Side-chain swaps in a minibinder against glycine cleavage system H protein

The target was the glycine cleavage system H protein of Desulfovibrio subterraneus. The site was a patch of strands and an adjoining loop, mixing hydrophobic and charged side chains. Every structure and binding effect described here was computed, and none was measured.

Target sequence: MSELTFPDDILYHPEHTWVRIADDNTAVVGITDFAQEQLGEVAFVDLPSAGAAFGAGDEFGTVESIKAVSSLHMPITGTVTEVNEALGSDPSHVNTSPYGEGWMLRISIAPDADRTQLLNGPAYAAQLK

Starting 63-residue binder: GNLSPAQEREVEAEAFRRRMTAFDRFKSQLGATSDRVERKRIKADHLREAEALIRQYHEDLAQ

Predicted starting complex, target first:
Amino acid sequence: MSELTFPDDILYHPEHTWVRIADDNTAVVGITDFAQEQLGEVAFVDLPSAGAAFGAGDEFGTVESIKAVSSLHMPITGTVTEVNEALGSDPSHVNTSPYGEGWMLRISIAPDADRTQLLNGPAYAAQLK
Amino acid sequence: GNLSPAQEREVEAEAFRRRMTAFDRFKSQLGATSDRVERKRIKADHLREAEALIRQYHEDLAQ
Repeated sequence: MSELTFPDDILYHPEHTWVRIADDNTAVVGITDFAQEQLGEVAFVDLPSAGAAFGAGDEFGTVESIKAVSSLHMPITGTVTEVNEALGSDPSHVNTSPYGEGWMLRISIAPDADRTQLLNGPAYAAQLK
Repeated sequence: GNLSPAQEREVEAEAFRRRMTAFDRFKSQLGATSDRVERKRIKADHLREAEALIRQYHEDLAQ
């Protein structure tokens, strides 16, 4: 599986996080297929507590592999409502299902949250070259 | 590099052993305490060690 995927139903931050925004102004956040491939096998994910608030671009946590540590950047301003506790026991979901079981945060966002930094799939893929 | 494929595999195997030893210690330390200040210190110490081990790994591959 060497080809990367970038689903059309989500938006992407240049720092390699994705966000899926629902009509009720809730959203789910994780890292892209590109980011998980660059890290290699993920061994640890440090996520904030529910209730924490972050602005777009703010660091919300870290992800570690055997060969690298990376900061996790919030793709859109929001408040954390839930974190994926399964990653505490099996962080490999980040590698095997970055857009599904590897999700990291559920957040609430304002209806008018600034989305100007976010890219669609083609635009995100183009920046990776 | 100057390393043979066998030498590169050995460098990678040693790096993984060191990181797995550190992760095992980290998980044990976190499991032994619920104190928020102590857990923050354990995480910071682990991250510092992780960065040093990753740096060593890259240095060893560049030899």

Target residues are labelled as such below, and all others are the binder's. The target's strands supplied Ala43, Phe44, Asp46, Glu64, Ser65, Ala68 and Val69, and its loop supplied Ile66 and Lys67. The binder faced them with two helices. Each candidate was made from the best design so far and compared with it.

The first candidate changed Phe26 to Lys in helix 1, where the ring had rested against target Phe44. It was predicted to bind more tightly and became the best design so far. Lys26 formed a salt bridge with target Asp46, taking over from Lys43, while Phe16 and Met20 settled against target Phe44. The new charge pair or the rearranged packing could have supplied the gain.

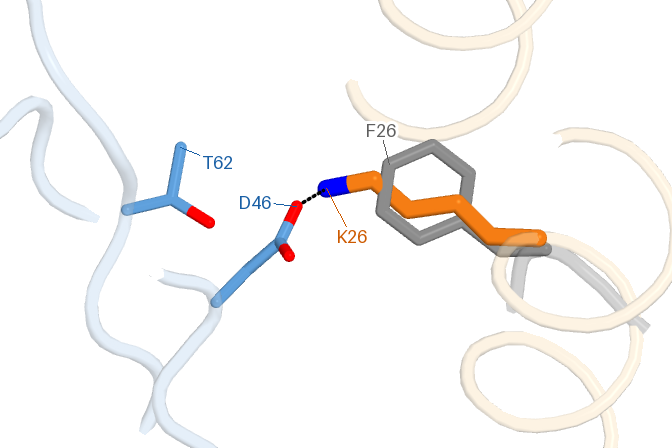
Phe26 to Lys near target Asp46 and Thr62, with the old side chain gray, the new one orange and target residues blue. Throughout, dashed lines are the polar contacts of just the one model drawn; the text goes by what most predictions agree on, which may be fewer bonds.

Arg19 to His replaced a helix 1 residue that had a salt bridge to target Glu64 and hydrogen bonds to the backbone of target Ser65 and Ile66. Predicted binding was weaker. Histidine hydrogen-bonded to target Glu64 but lost the salt bridge and backbone bonds, probably because it is shorter and mostly uncharged.

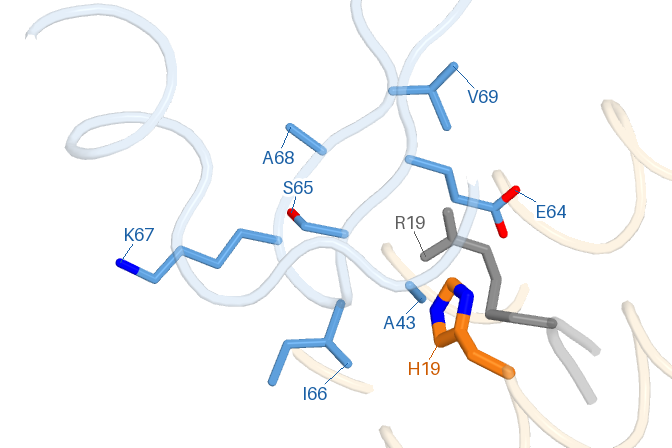
Arg19 to His beside target Glu64, Ser65 and Ile66.

Glu12 to Gln, Ala50 to Asp and His58 to Tyr came together. Glu12, in helix 1, had grazed target Ile66. In helix 2, Ala50 had lain at the edge of target Glu64 and Val69, and His58 at the edge of target Lys67. The candidate was predicted to bind far more weakly, and no reliable complex emerged. Asp50 may have repelled target Glu64, though no swap was isolated.

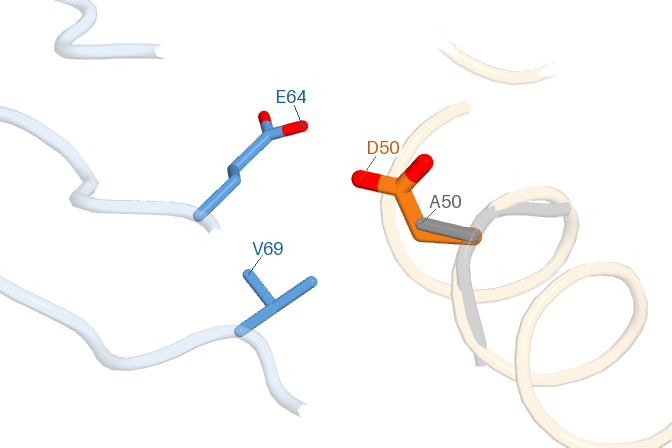
Ala50 to Asp near target Glu64 and Val69.

The next candidate combined Lys26 to His, His46 to Tyr and Ile54 to Glu. Lys26 had paired with target Asp46. In helix 2, His46 had hydrogen-bonded to target Glu64, and Ile54 had lain across target Lys67, Ala68 and Val69. Much weaker binding was predicted, with no dependable placement of the binder. A charge on that largely nonpolar patch may have been costly, but so may either other swap.

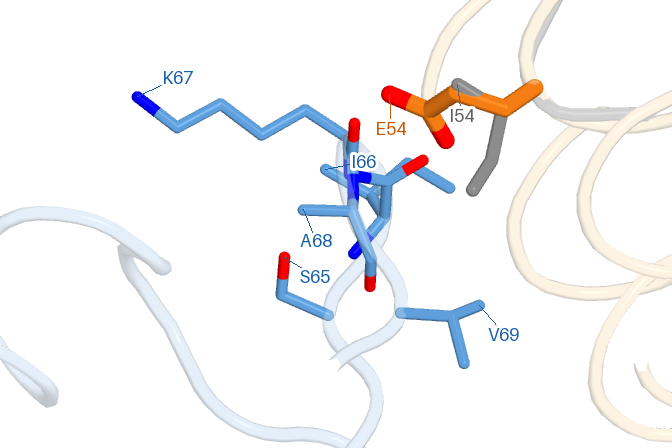
Ile54 to Glu beside target Lys67, Ala68 and Val69.

Phe23 to Ser removed a helix 1 ring that had leaned on target Phe44 and Asp46. This candidate was predicted to bind more weakly. Serine still touched target Phe44, but Phe16 and Met20 lost contact with it, suggesting that the large ring had helped seat the helix.

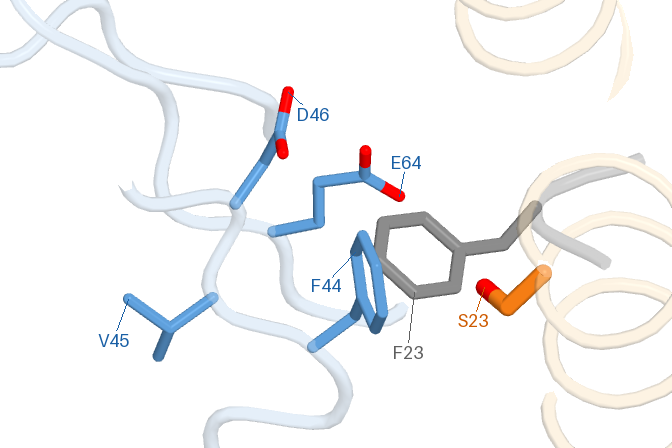
Phe23 to Ser near target Phe44 and Asp46.

Glu12 to Asp, Ala15 to Ile and Arg19 to Phe all fell in helix 1. Glu12 had brushed target Ile66, Ala15 had sat against it, and Arg19 had bonded to target Glu64 and the nearby backbone. Predicted binding weakened sharply, and the binder's position was uncertain. Phenylalanine cannot make arginine's polar bonds, a plausible cause, though Ile15 might also have crowded the loop.

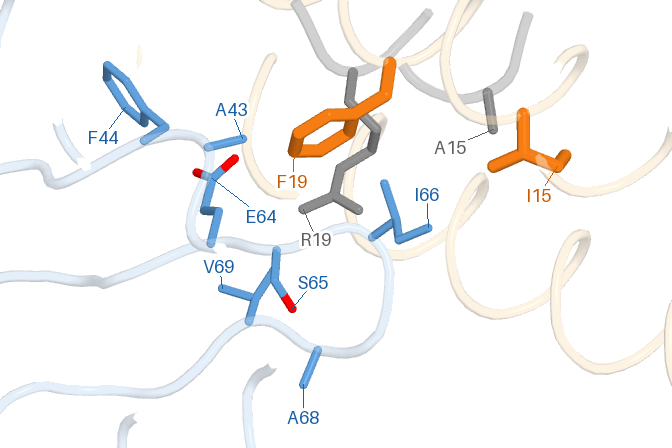
Arg19 to Phe and Ala15 to Ile near target Glu64, Ser65 and Ile66.

Another candidate carried Phe16 to Met, Phe23 to Trp and Ala50 to Lys. Both helix 1 rings had contacted target Phe44, Phe23 also reached target Asp46, and Ala50 had skimmed target Glu64 and Val69. The prediction was for weaker binding. Met16 and Trp23 kept the old partners, and Lys50 gained a salt bridge to target Glu64. However, His46 lost its hydrogen bond to that glutamate and Leu47 left target Val69, so the new bridge may have displaced useful contacts.

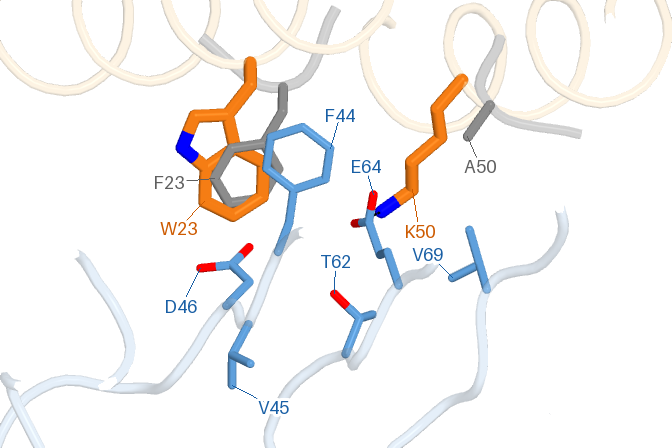
Phe23 to Trp and Ala50 to Lys near target Phe44, Asp46, Glu64 and Val69.

Met20 to Lys altered a helix 1 residue lying against target Phe44. The candidate was predicted to bind far more tightly and became the best design so far, now carrying Lys20 and Lys26. Lysine touched the same ring, so the contacts did not explain the gain. Its long chain may have preserved the packing while its charge suited an acidic target.

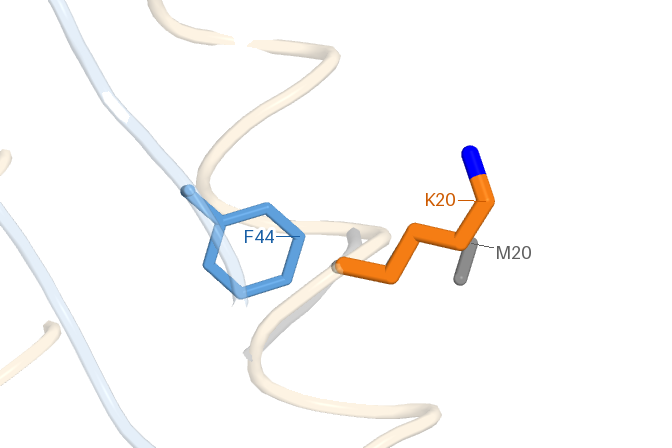
Met20 to Lys against target Phe44.

Ala15 to Tyr enlarged a small side chain resting on target Ile66. Binding was predicted to weaken. Tyrosine kept that contact and added a hydrogen bond to the same residue's backbone, but Phe16 lost touch with target Ala43. The extra bulk may have nudged helix 1.

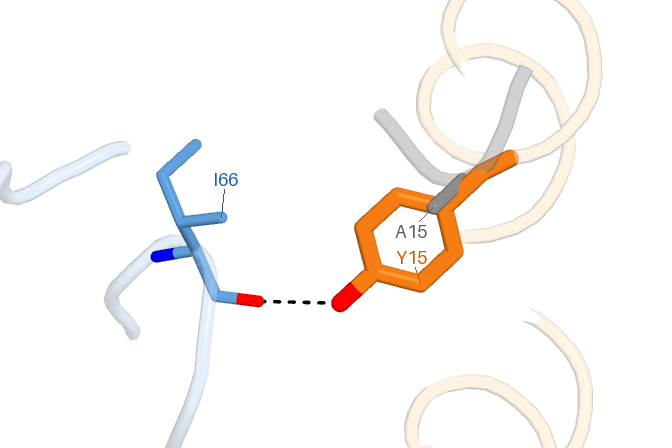
Ala15 to Tyr beside target Ile66.

Arg19 to Phe was next combined with Ala50 to Val and His58 to Arg. Arg19 now touched target Phe44 as well as its polar partners, while Ala50 only grazed target Glu64 and Val69, and His58 target Lys67. This set was predicted to bind much more weakly. Phe19 lay against target Ala43, Glu64, Ser65 and Ile66 without polar bonds, and Phe16 and Lys20 left target Phe44. Val50 and Arg58 stayed marginal, making position 19 the likeliest cause.

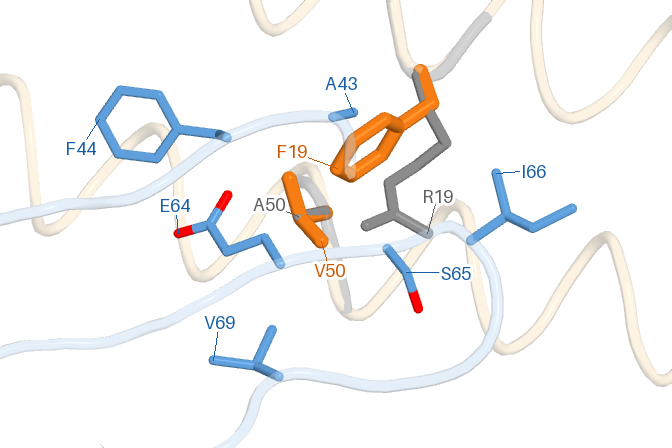
Arg19 to Phe and Ala50 to Val near target Glu64, Ile66 and Val69.

Tyr57 to Lys replaced a helix 2 ring that had covered target Ile66. Predicted binding became far weaker. Lysine hydrogen-bonded to the backbone of target Ile66, but the ring's packing was gone, as was Ala15's contact there. A polar bond was apparently a poor trade for covering a hydrophobic side chain.

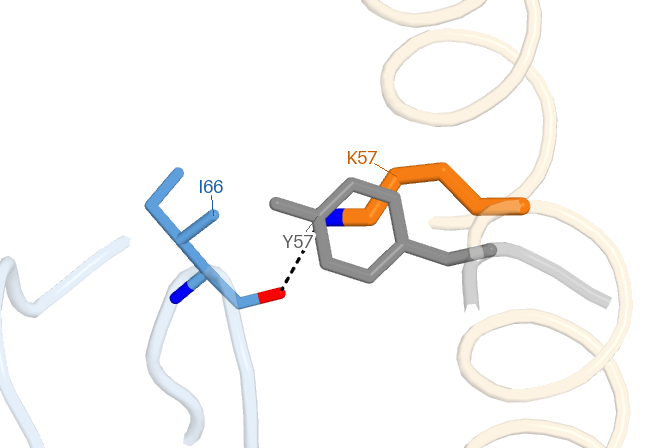
Tyr57 to Lys beside target Ile66.

Lys26 to Asn, Ile54 to Val and His58 to Gln were tried together. Lys26 had paired with target Asp46, Ile54 had spanned target Lys67, Ala68 and Val69, and His58 had brushed target Lys67. The candidate was predicted to bind more weakly. Asn26 hardly reached target Asp46, Val54 fell short of target Val69, and Gln58 remained peripheral. Either shortened side chain at 26 or 54 could have been responsible.

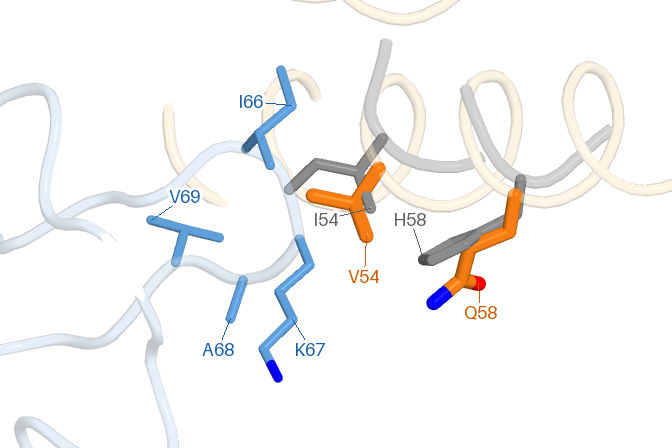
Ile54 to Val and His58 to Gln near target Lys67, Ala68 and Val69.

Phe16 to Gln, Arg19 to Asn and Ala50 to Asn followed. Phe16 had lain on target Ala43 and Phe44, Arg19 had bonded to target Glu64, Ser65 and Ile66, and Ala50 had skimmed target Glu64 and Val69. Far weaker binding was predicted. The binder shifted, with Gln16 and Asn19 touching only target Ile66 and Asn50 hydrogen-bonding to target Glu64. Losing the ring and the arginine together probably unseated helix 1.

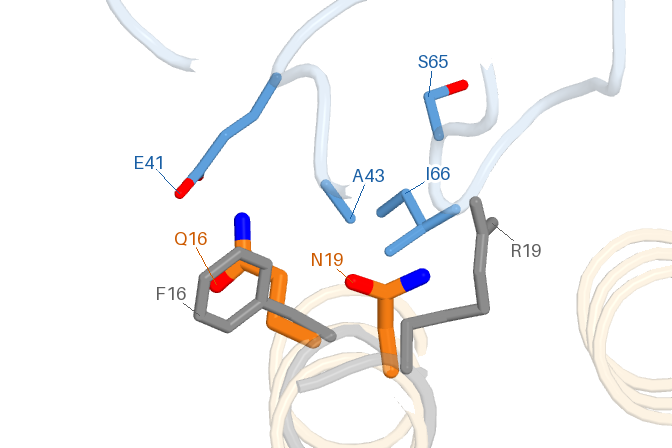
Arg19 to Asn and Phe16 to Gln near target Ala43, Ser65 and Ile66.

The next swaps were Glu12 to Lys, Phe16 to Ile and Lys26 to Arg. The old residues had, respectively, grazed target Ile66, rested on target Ala43 and Phe44, and paired with target Asp46. The result was predicted to bind more weakly. Arg26 kept the salt bridge and Lys12 added one to target Glu41, but Ile16 touched only target Ile66. The lost aromatic packing may have outweighed the added charge pair.

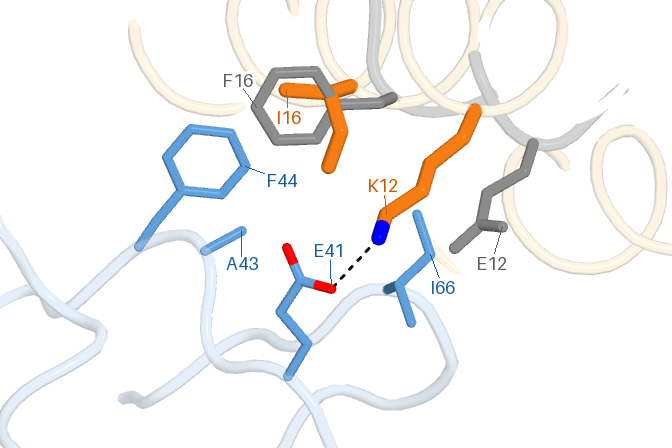
Phe16 to Ile and Glu12 to Lys near target Glu41, Ala43, Phe44 and Ile66.

Phe16 to Glu, made alone, removed the ring from target Ala43 and Phe44. It was predicted to bind far more weakly. Glutamate contacted target Ile66 instead, Arg19 left target Phe44, and Lys27 lost a salt bridge with target Asp46. An acid was probably ill suited to this nonpolar spot on a negatively charged protein.

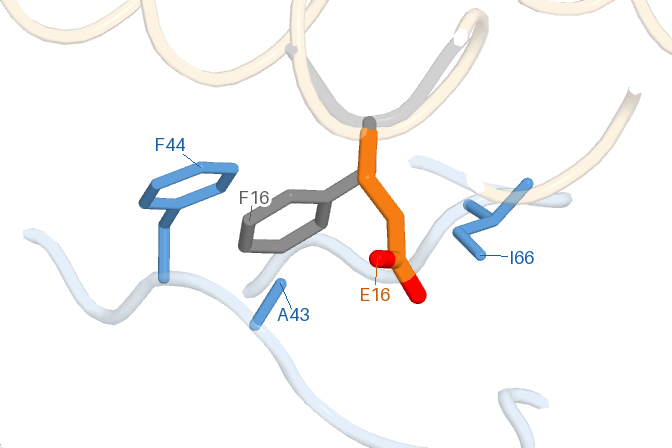
Phe16 to Glu near target Ala43, Phe44 and Ile66.

Lys26 to Gln neutralized a residue paired with target Asp46. Predicted binding weakened. Glutamine made only glancing contact, and the neighbouring Lys27 also lost its bridge to that aspartate, which probably left the acid poorly partnered.

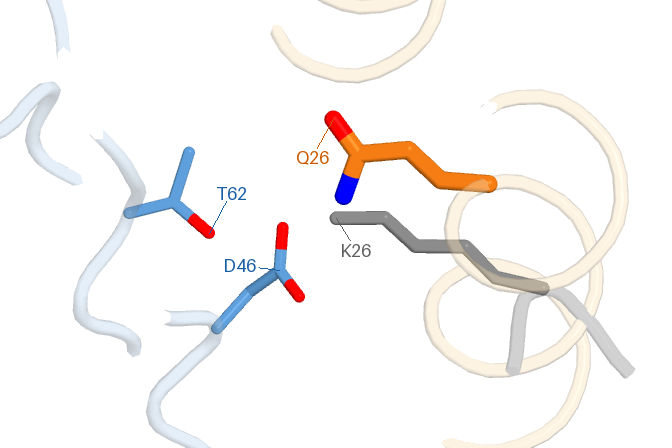
Lys26 to Gln near target Asp46 and Thr62.

Lys20 to His put a ring where lysine had lain along target Phe44. The candidate was predicted to bind much more weakly. Histidine still touched that residue, but Phe16 moved from target Ala43 and Phe44 to target Ile66. As methionine had also fared worse than lysine, this position seemed to favor a flexible chain with a positive charge.

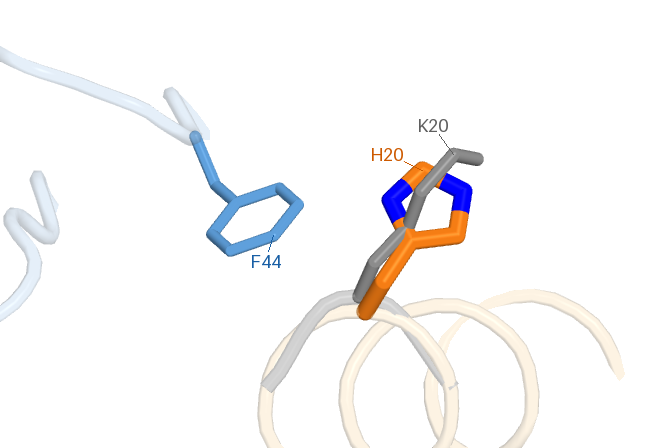
Lys20 to His against target Phe44.

Phe23 to His, Leu30 to His and Ala50 to Met came as a set. Phe23 had leaned on target Phe44 and Asp46, Leu30 in helix 1 had brushed target Asp46, and Ala50 had grazed target Glu64 and Val69. Predicted binding was far weaker, and no trustworthy arrangement was found. A more polar ring at 23 may have hurt, but the swaps could not be separated.

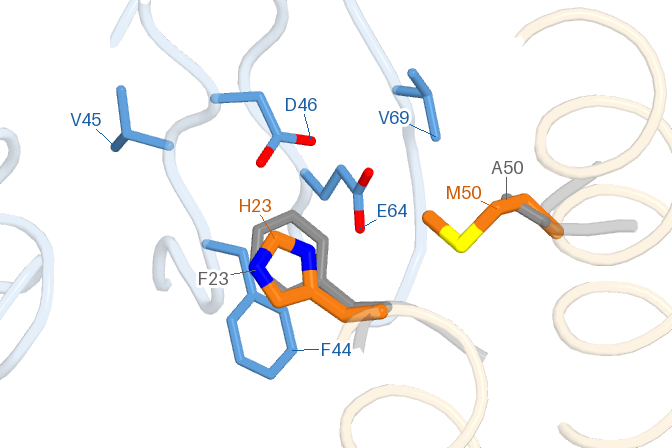
Phe23 to His and Ala50 to Met near target Phe44, Asp46, Glu64 and Val69.

Lys26 to Phe was combined with Glu51 to Lys and His58 to Arg. Lys26 had paired with target Asp46, Glu51 in helix 2 had no consistent partner, and His58 had brushed target Lys67. This candidate was predicted to bind more tightly, and all three swaps were kept. Phe26 rested against target Asp46, which remained paired with Lys27. Lys51 and Ala50 contacted target Val69, and Arg58 hydrogen-bonded to the backbone of target Lys67. Better contact along helix 2 and a more positive charge may have helped, though no single swap could be credited.

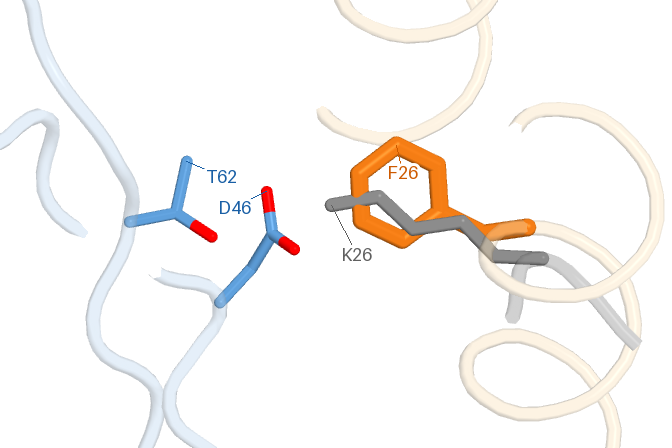
Lys26 to Phe near target Asp46 and Thr62.

That candidate was the best overall, with a confidently modelled interface, and was predicted to bind far more tightly than the start. Since position 26 had returned to phenylalanine, it differed only by Met20 to Lys, Glu51 to Lys and His58 to Arg.

Final binder: GNLSPAQEREVEAEAFRRRKTAFDRFKSQLGATSDRVERKRIKADHLREAKALIRQYREDLAQ

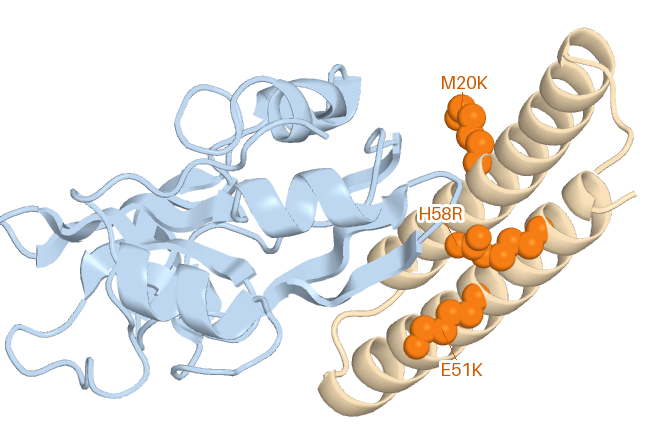
The final complex, with the target pale blue, the binder pale orange and side chains that differ from the start as orange spheres.

The predictions favored a binder that surrounded target Phe44 with aromatic rings at 16 and 23 and lysine at 20. They favored arginine at 19, reaching both target Glu64 and the backbone of target Ser65 and Ile66, along with a small residue at 15 and tyrosine at 57 against target Ile66. Target Asp46 seemed to want a positive partner, though with Lys27 serving that role, position 26 could be phenylalanine. His46, Ala50, Lys51, Ile54 and Arg58 completed the favored helix 2 face, on evidence from combined swaps only.

The predictions argued against an acid at 16, serine at 23, histidine at 20, glutamine at 26 and shorter or uncharged replacements for Arg19. They also disfavored gaining a hydrogen bond or salt bridge at the expense of the packing around target Phe44 and Ile66.